# Mutating an antibody Fv against an anti-sigma factor antagonist

The target is an anti-sigma factor antagonist from Actinomycetota. All structures and binding outcomes here come from computational prediction, not measurement.

Target sequence: MGDGQGPAVLELEGEYDLDTVPEIDRFLRRTLGPLYHQDHLVIDLAGTTFVDSSFIAFLVRLASTLRARKRELLLVRPRGQVRKVFGIVGLANVVPVFETVEAARDSLTGGAVPVIPPAFAPAM

Starting Fv: VH: QVQLVQSGAEVKKPGASVKVSCETSGYTSEVLIFSWVRQAPGHGLEWMGWIFPELDMRNYAQKLQGRVTMTTDTSTSTAYMELRSLRSDDTAVYYCARRDLLQPGGEYWGQGTLVTVSS VL: DIQMTQSPSSVSASVGDRVTITCRASQGIENYLAWFQHKPGKAPKLLIYAATNLGSGVPSRFSGSGSGTDFTLTISSLQPEDFATYYCQQTYDSPWTFGQGTRLEIK

Numbering runs sequentially along each chain. Binder residues carry a VH or VL label, and unlabelled residues belong to the target.

The starting design sits across a largely helical surface. CDR-H1 and CDR-H2 cover target Val60, Ser64, Arg67 and Val94, while CDR-H3 reaches Ile56, Ala57 and the Ile88–Gly90 stretch. VL meets Arg83, Gly87, Ile88 and Asn93, and both chains touch the target's C-terminal tail. Each mutant is compared with the best design so far, called the working design.

## VL p.Tyr32Trp

With VL p.Tyr32Trp, the binder is expected to bind far less tightly. In CDR-L1, tyrosine lies against Gly87 and Ile116, whereas tryptophan meets Gly87 and Gly90. The Fv shifts and CDR-H2 loses Ala119, suggesting that the larger ring fits only by displacing the binder.

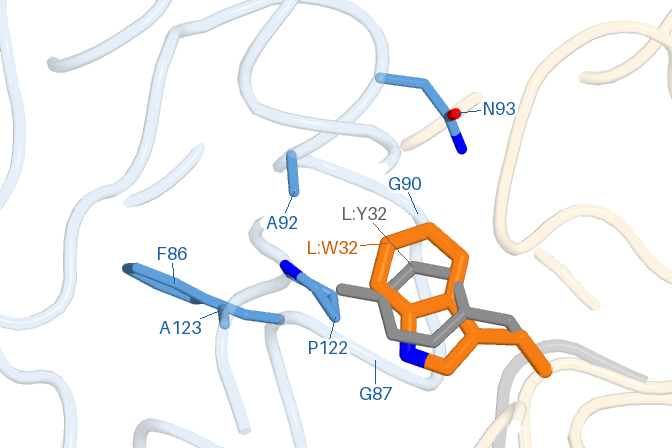
VL p.Tyr32Trp near Gly87 and Gly90, with the old side chain gray, the new one orange and target residues blue. Only one of the repeated predictions is pictured each time, with dashes for its possible hydrogen bonds; the discussion ignores those that don't recur across predictions.

## VH p.Leu101Ala

If tested, VH p.Leu101Ala should come out far behind the working design. This CDR-H3 leucine rests on Gly90, and the alanine mutant has no reliable predicted pose. Leucine plausibly fills space that a methyl group cannot, though no new contacts are available to check this.

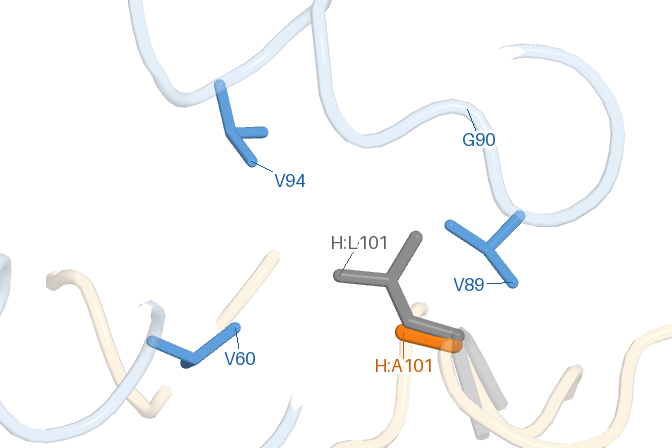
VH p.Leu101Ala with Val60, Val89, Gly90 and Val94.

## VL p.Asn31Asp

The mutation VL p.Asn31Asp brings a steep predicted decline in binding. The CDR-L1 asparagine contacts Gly87, while aspartate instead forms a salt bridge with Lys84. That pairing alone does not explain the decline; perhaps it fails to repay the cost of stripping water from a carboxylate.

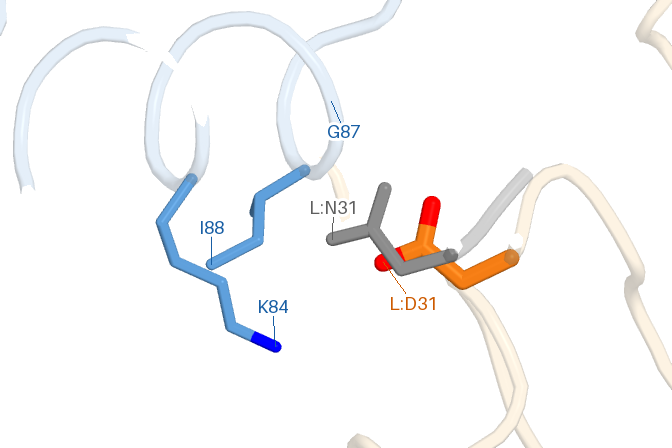
VL p.Asn31Asp beside Lys84, Gly87 and Ile88.

## VH p.Met57Lys

VH p.Met57Lys probably makes a better binder, according to the prediction. In CDR-H2, methionine lies against Arg67, Val94, Ala119 and Phe120. Lysine still leans on Arg67, and adds a salt bridge to Glu72 and a hydrogen bond to the Val94 backbone. These seem to outweigh the like charge of Arg67 and the loss of VH Trp50's contact with Ala119. The mutant becomes the working design.

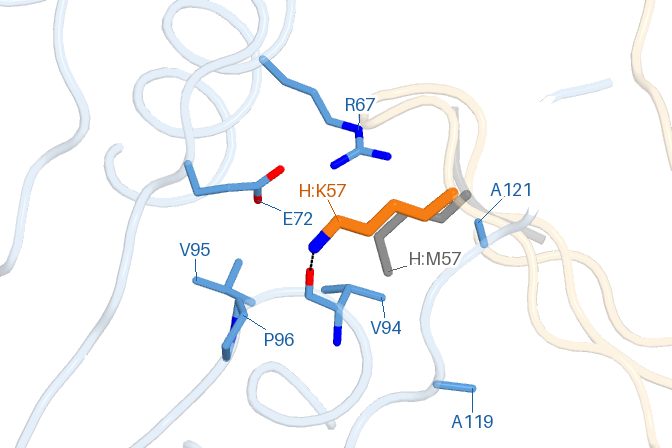
VH p.Met57Lys among Arg67, Glu72, Val94 and Ala119.

## VL p.Tyr92Asp

Relative to the working design, VL p.Tyr92Asp seems to disfavor complex formation. The CDR-L3 tyrosine now only grazes Asn93, and aspartate just brushes Pro118 and Ala119. The Fv moves, breaking the VL Thr91 hydrogen bond to Asn93. An unpaired charge may sit poorly beside this nonpolar stretch of tail.

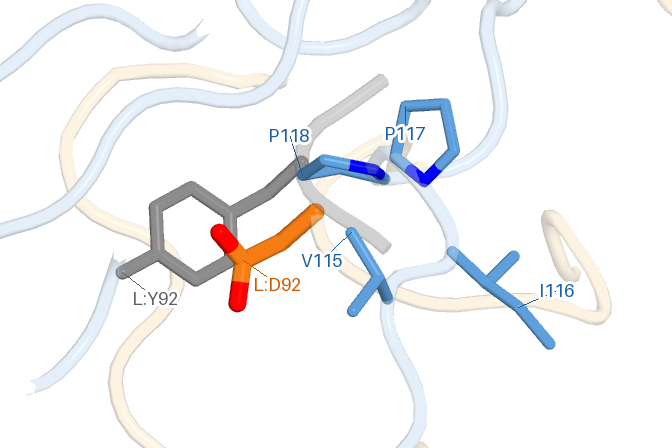
VL p.Tyr92Asp near Ile116, Pro117 and Pro118.

## VL p.Trp96Gln

With VL p.Trp96Gln, binding is expected to weaken. The CDR-L3 tryptophan packs against Asn93. Glutamine hydrogen-bonds to that residue instead, but the pose changes and VH Leu101 leaves Gly90. A flexible amide may support the interface less well than a rigid ring.

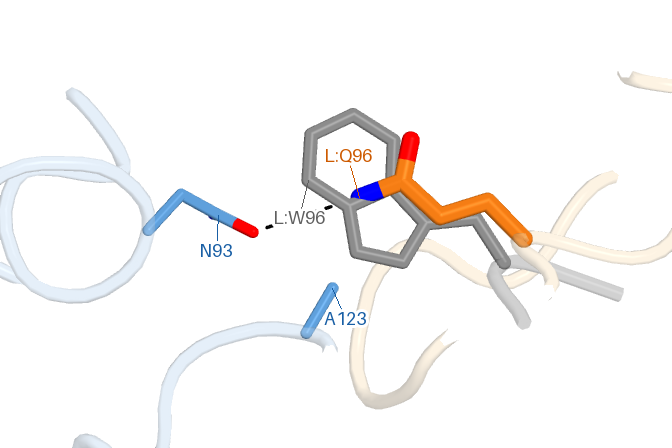
VL p.Trp96Gln with Asn93 and Ala123.

## VL p.Tyr32Met and VL p.Ser94Leu

Together, VL p.Tyr32Met and VL p.Ser94Leu should fall well behind the working design. Methionine keeps the CDR-L1 contact with Gly87 and adds Phe120, while neither serine nor leucine in CDR-L3 consistently reaches the target. The binder repositions, and CDR-H3 loses contacts with Val89 and Gly90. Removing the ring may matter, but the two effects cannot be separated.

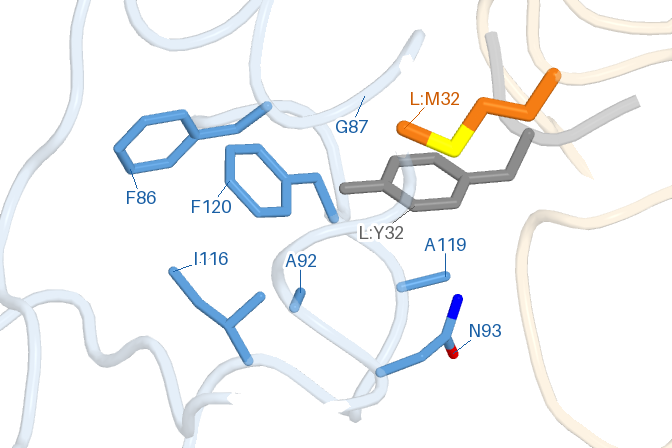
VL p.Tyr32Met near Gly87, Asn93 and Phe120.

## VH p.Pro104Trp

Introducing VH p.Pro104Trp causes a large drop in predicted binding. The CDR-H3 proline sits on Ile88 and Val89, and tryptophan extends that reach to Ser53 and Val85. However, the Fv shifts, losing contacts at Gly87 and Gly90. Extra bulk, or the loss of proline's backbone constraint, may unsettle the loop.

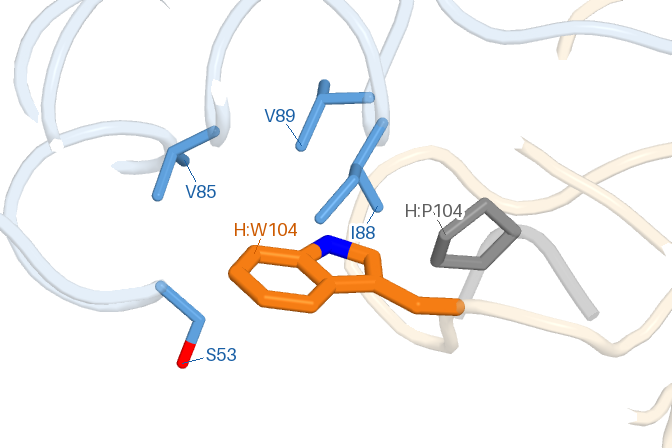
VH p.Pro104Trp with Ser53, Val85, Ile88 and Val89.

## VH p.Val31Phe and VH p.Glu54Ile

Combining VH p.Val31Phe and VH p.Glu54Ile probably gives a stronger binder, as modelled. In CDR-H1, valine touches only Val60, whereas phenylalanine spans Ala57, Val60 and Arg61. In CDR-H2, isoleucine gives up glutamate's side-chain hydrogen bond to Ser64, keeps the backbone one and packs against Val60.

VH Leu55 also reaches Val60, and VH Glu30 pairs with Arg61, although VH Leu101 leaves Gly90. Fuller hydrophobic burial of Val60 is a likely explanation, but neither mutation can be credited alone. Both join VH Lys57 in the working design.

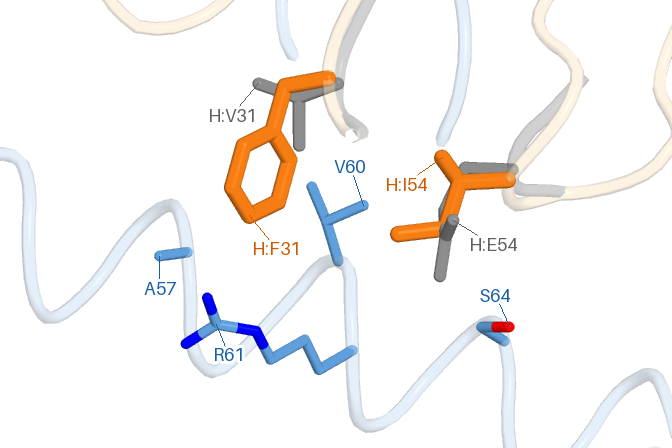
VH p.Val31Phe and VH p.Glu54Ile around Ala57, Val60, Arg61 and Ser64.

## VH p.Arg58Asn

VH p.Arg58Asn seems to leave predicted complex formation unaffected. The CDR-H2 arginine only skims Ala121, and asparagine makes no lasting contact, so little appears to be at stake. The working design keeps arginine.

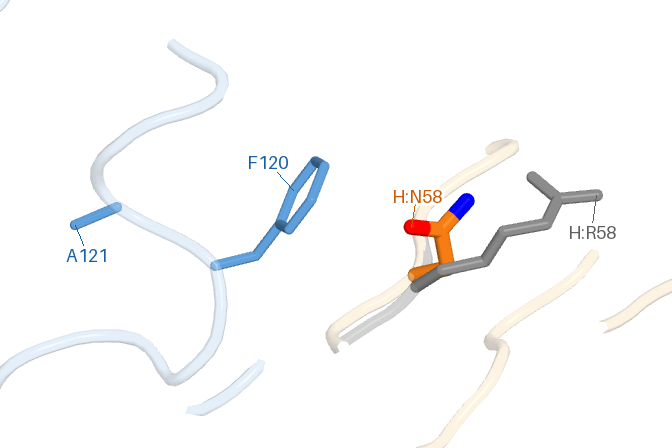
VH p.Arg58Asn near Phe120 and Ala121.

## VL p.Tyr92Thr

With VL p.Tyr92Thr, the binder is expected to bind about as tightly. Tyrosine and threonine both make only glancing contact with Asn93, suggesting that this CDR-L3 ring is dispensable. The mutation is not retained.

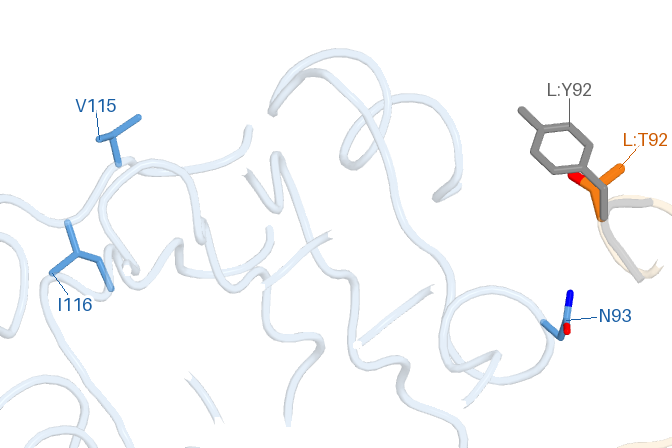
VL p.Tyr92Thr with Asn93, Val115 and Ile116.

## VH p.Leu55Thr

If tested, VH p.Leu55Thr should trail the working design. This CDR-H2 leucine packs against Val60, Ala63, Ser64, Arg67 and Val94. Threonine preserves the backbone hydrogen bond to Arg67 but packs only against Ala63 and Ser64. It is probably too short and polar to bridge the valines, even though VH Leu101 now reaches Val94.

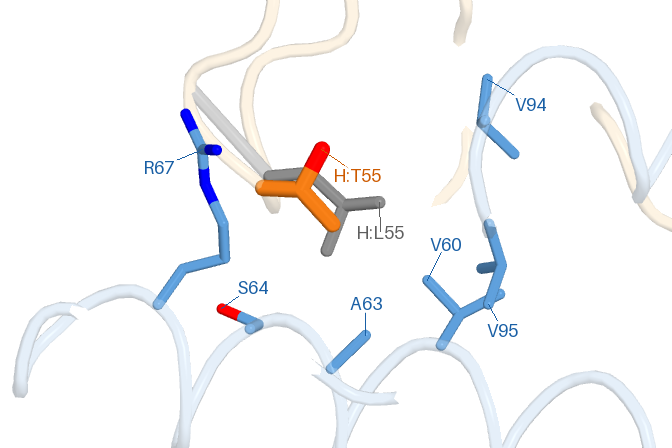
VH p.Leu55Thr among Val60, Ala63, Ser64, Arg67 and Val94.

## VL p.Trp96His

The mutation VL p.Trp96His produces no clear change in predicted binding. Histidine touches Asn93 more lightly than tryptophan does. Since glutamine fares worse here, a flat ring may matter more than its size. Tryptophan stays.

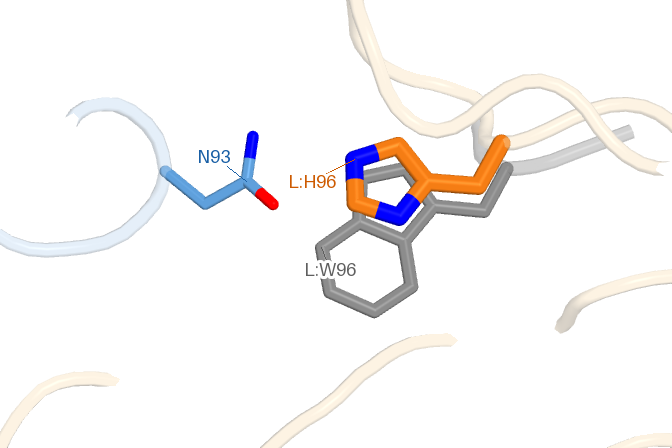
VL p.Trp96His beside Asn93.

## VH p.Asn59Met

VH p.Asn59Met is probably neutral for predicted binding and is not adopted. This CDR-H2 position trades a faint contact with Ala119 for an equally faint one with Ile116, apparently burying too little methionine to help.

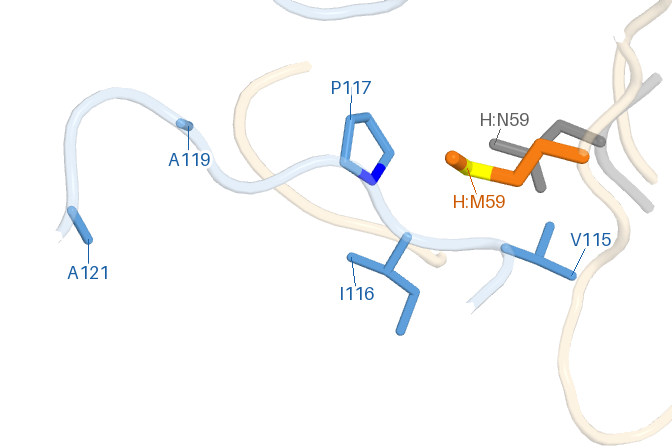
VH p.Asn59Met near Ile116 and Ala119.

## VH p.Asn59Arg and VL p.Thr91Asn

Relative to the working design, VH p.Asn59Arg with VL p.Thr91Asn seems to leave complex formation unchanged. Arginine packs against Ala119 and Phe120, which asparagine hardly reaches. In CDR-L3, the new asparagine keeps threonine's backbone hydrogen bond to Asn93 and adds a side-chain one. These gains may be offset, as VL Asn31 leaves Gly87. Neither mutation is kept.

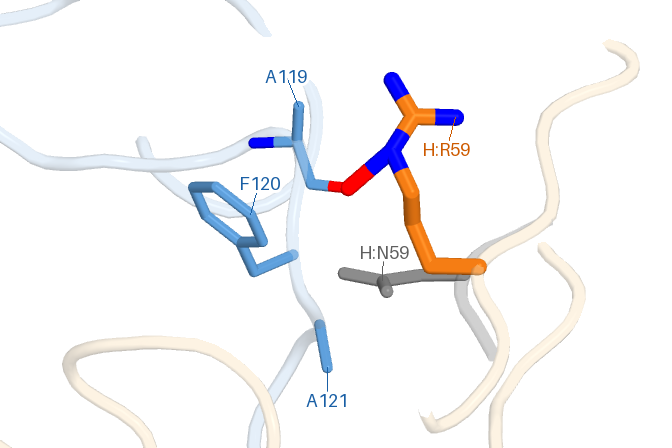
VH p.Asn59Arg with Ala119, Phe120 and Ala121.

## VL p.Tyr32His and VL p.Tyr49Arg

With VL p.Tyr32His and VL p.Tyr49Arg, binding is expected to stay about the same. The pose shifts, and histidine meets Phe120 rather than Gly87. The framework arginine only grazes Ile88, which tyrosine packs against. A modest ring may suffice at VL position 32, though the mutations could mask each other. Both tyrosines remain.

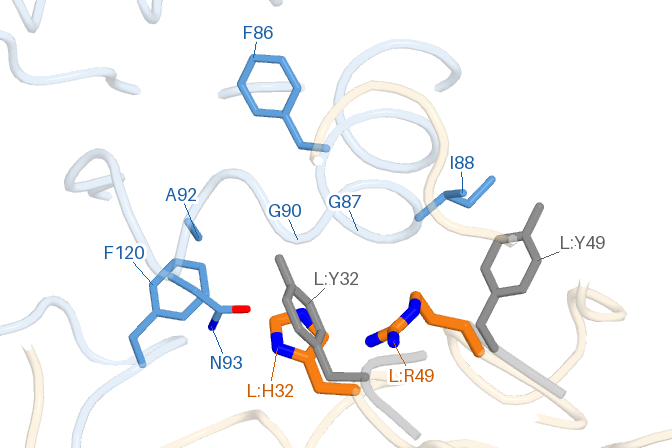
VL p.Tyr32His and VL p.Tyr49Arg near Gly87, Ile88 and Phe120.

## VL p.Tyr92Ser

If tested, VL p.Tyr92Ser should come out level with the working design, which stays unchanged. Serine brushes Asn93, as tyrosine does, and also Ala119, while the Fv shifts. With threonine also tolerated, aspartate's penalty looks more like charge than size, though it arises in an earlier working design.

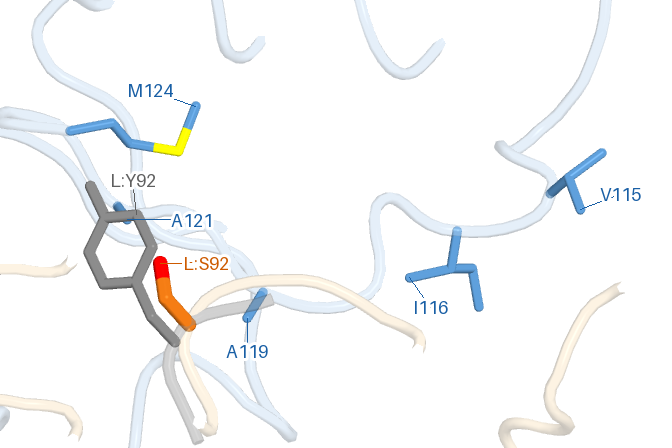
VL p.Tyr92Ser near Ile116, Ala119 and Ala121.

## The resulting design

The best design carries VH p.Val31Phe, VH p.Glu54Ile and VH p.Met57Lys. It is predicted to bind far better than the starting Fv, with a confidently modelled interface.

Final Fv: VH: QVQLVQSGAEVKKPGASVKVSCETSGYTSEFLIFSWVRQAPGHGLEWMGWIFPILDKRNYAQKLQGRVTMTTDTSTSTAYMELRSLRSDDTAVYYCARRDLLQPGGEYWGQGTLVTVSS VL: DIQMTQSPSSVSASVGDRVTITCRASQGIENYLAWFQHKPGKAPKLLIYAATNLGSGVPSRFSGSGSGTDFTLTISSLQPEDFATYYCQQTYDSPWTFGQGTRLEIK

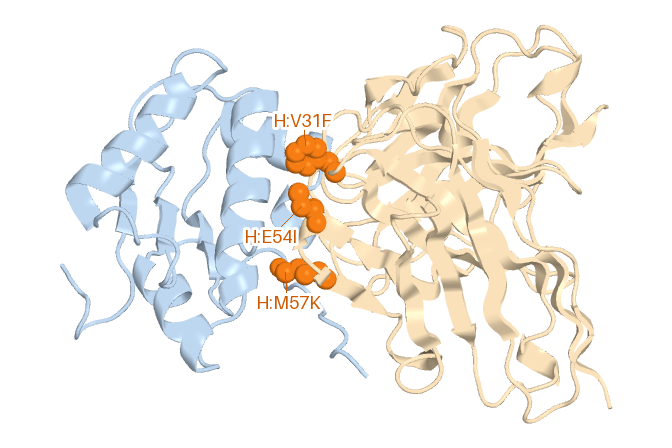
The final complex, with the target pale blue, the binder pale orange and the changed side chains as orange spheres.

## What this target wants from a binder

The predictions favor hydrophobic coverage of target Val60 and Val94. VH Phe31 and VH Ile54, assessed only together, close around Val60. VH Phe52 and VH Leu55 span both valines, and VH Trp50 covers Val94. Alongside this patch, lysine is favored over methionine at VH position 57. Its hydrogen bond to the Val94 backbone persists in the final model, while its Glu72 salt bridge does not.

Around Gly87–Gly90 and Asn93, the predictions favor preserving the fit: leucine at VH 101, compact proline at VH 104, neutral asparagine at VL 31, a modest ring at VL 32 and a ring at VL 96. Salt bridges from VH Glu30 to Arg61 and VL Glu30 to Arg83 flank the site, though neither position is varied. VH 58 and VH 59 appear tolerant, as does VL 92 with uncharged side chains.

The changes to avoid are shortening VH Leu55 or VH Leu101, placing tryptophan at VL 32 or VH 104, aspartate at VL 31 or VL 92, and glutamine at VL 96. Several of these create new contacts yet weaken predicted binding, so each added interaction needs weighing against the packing it disturbs.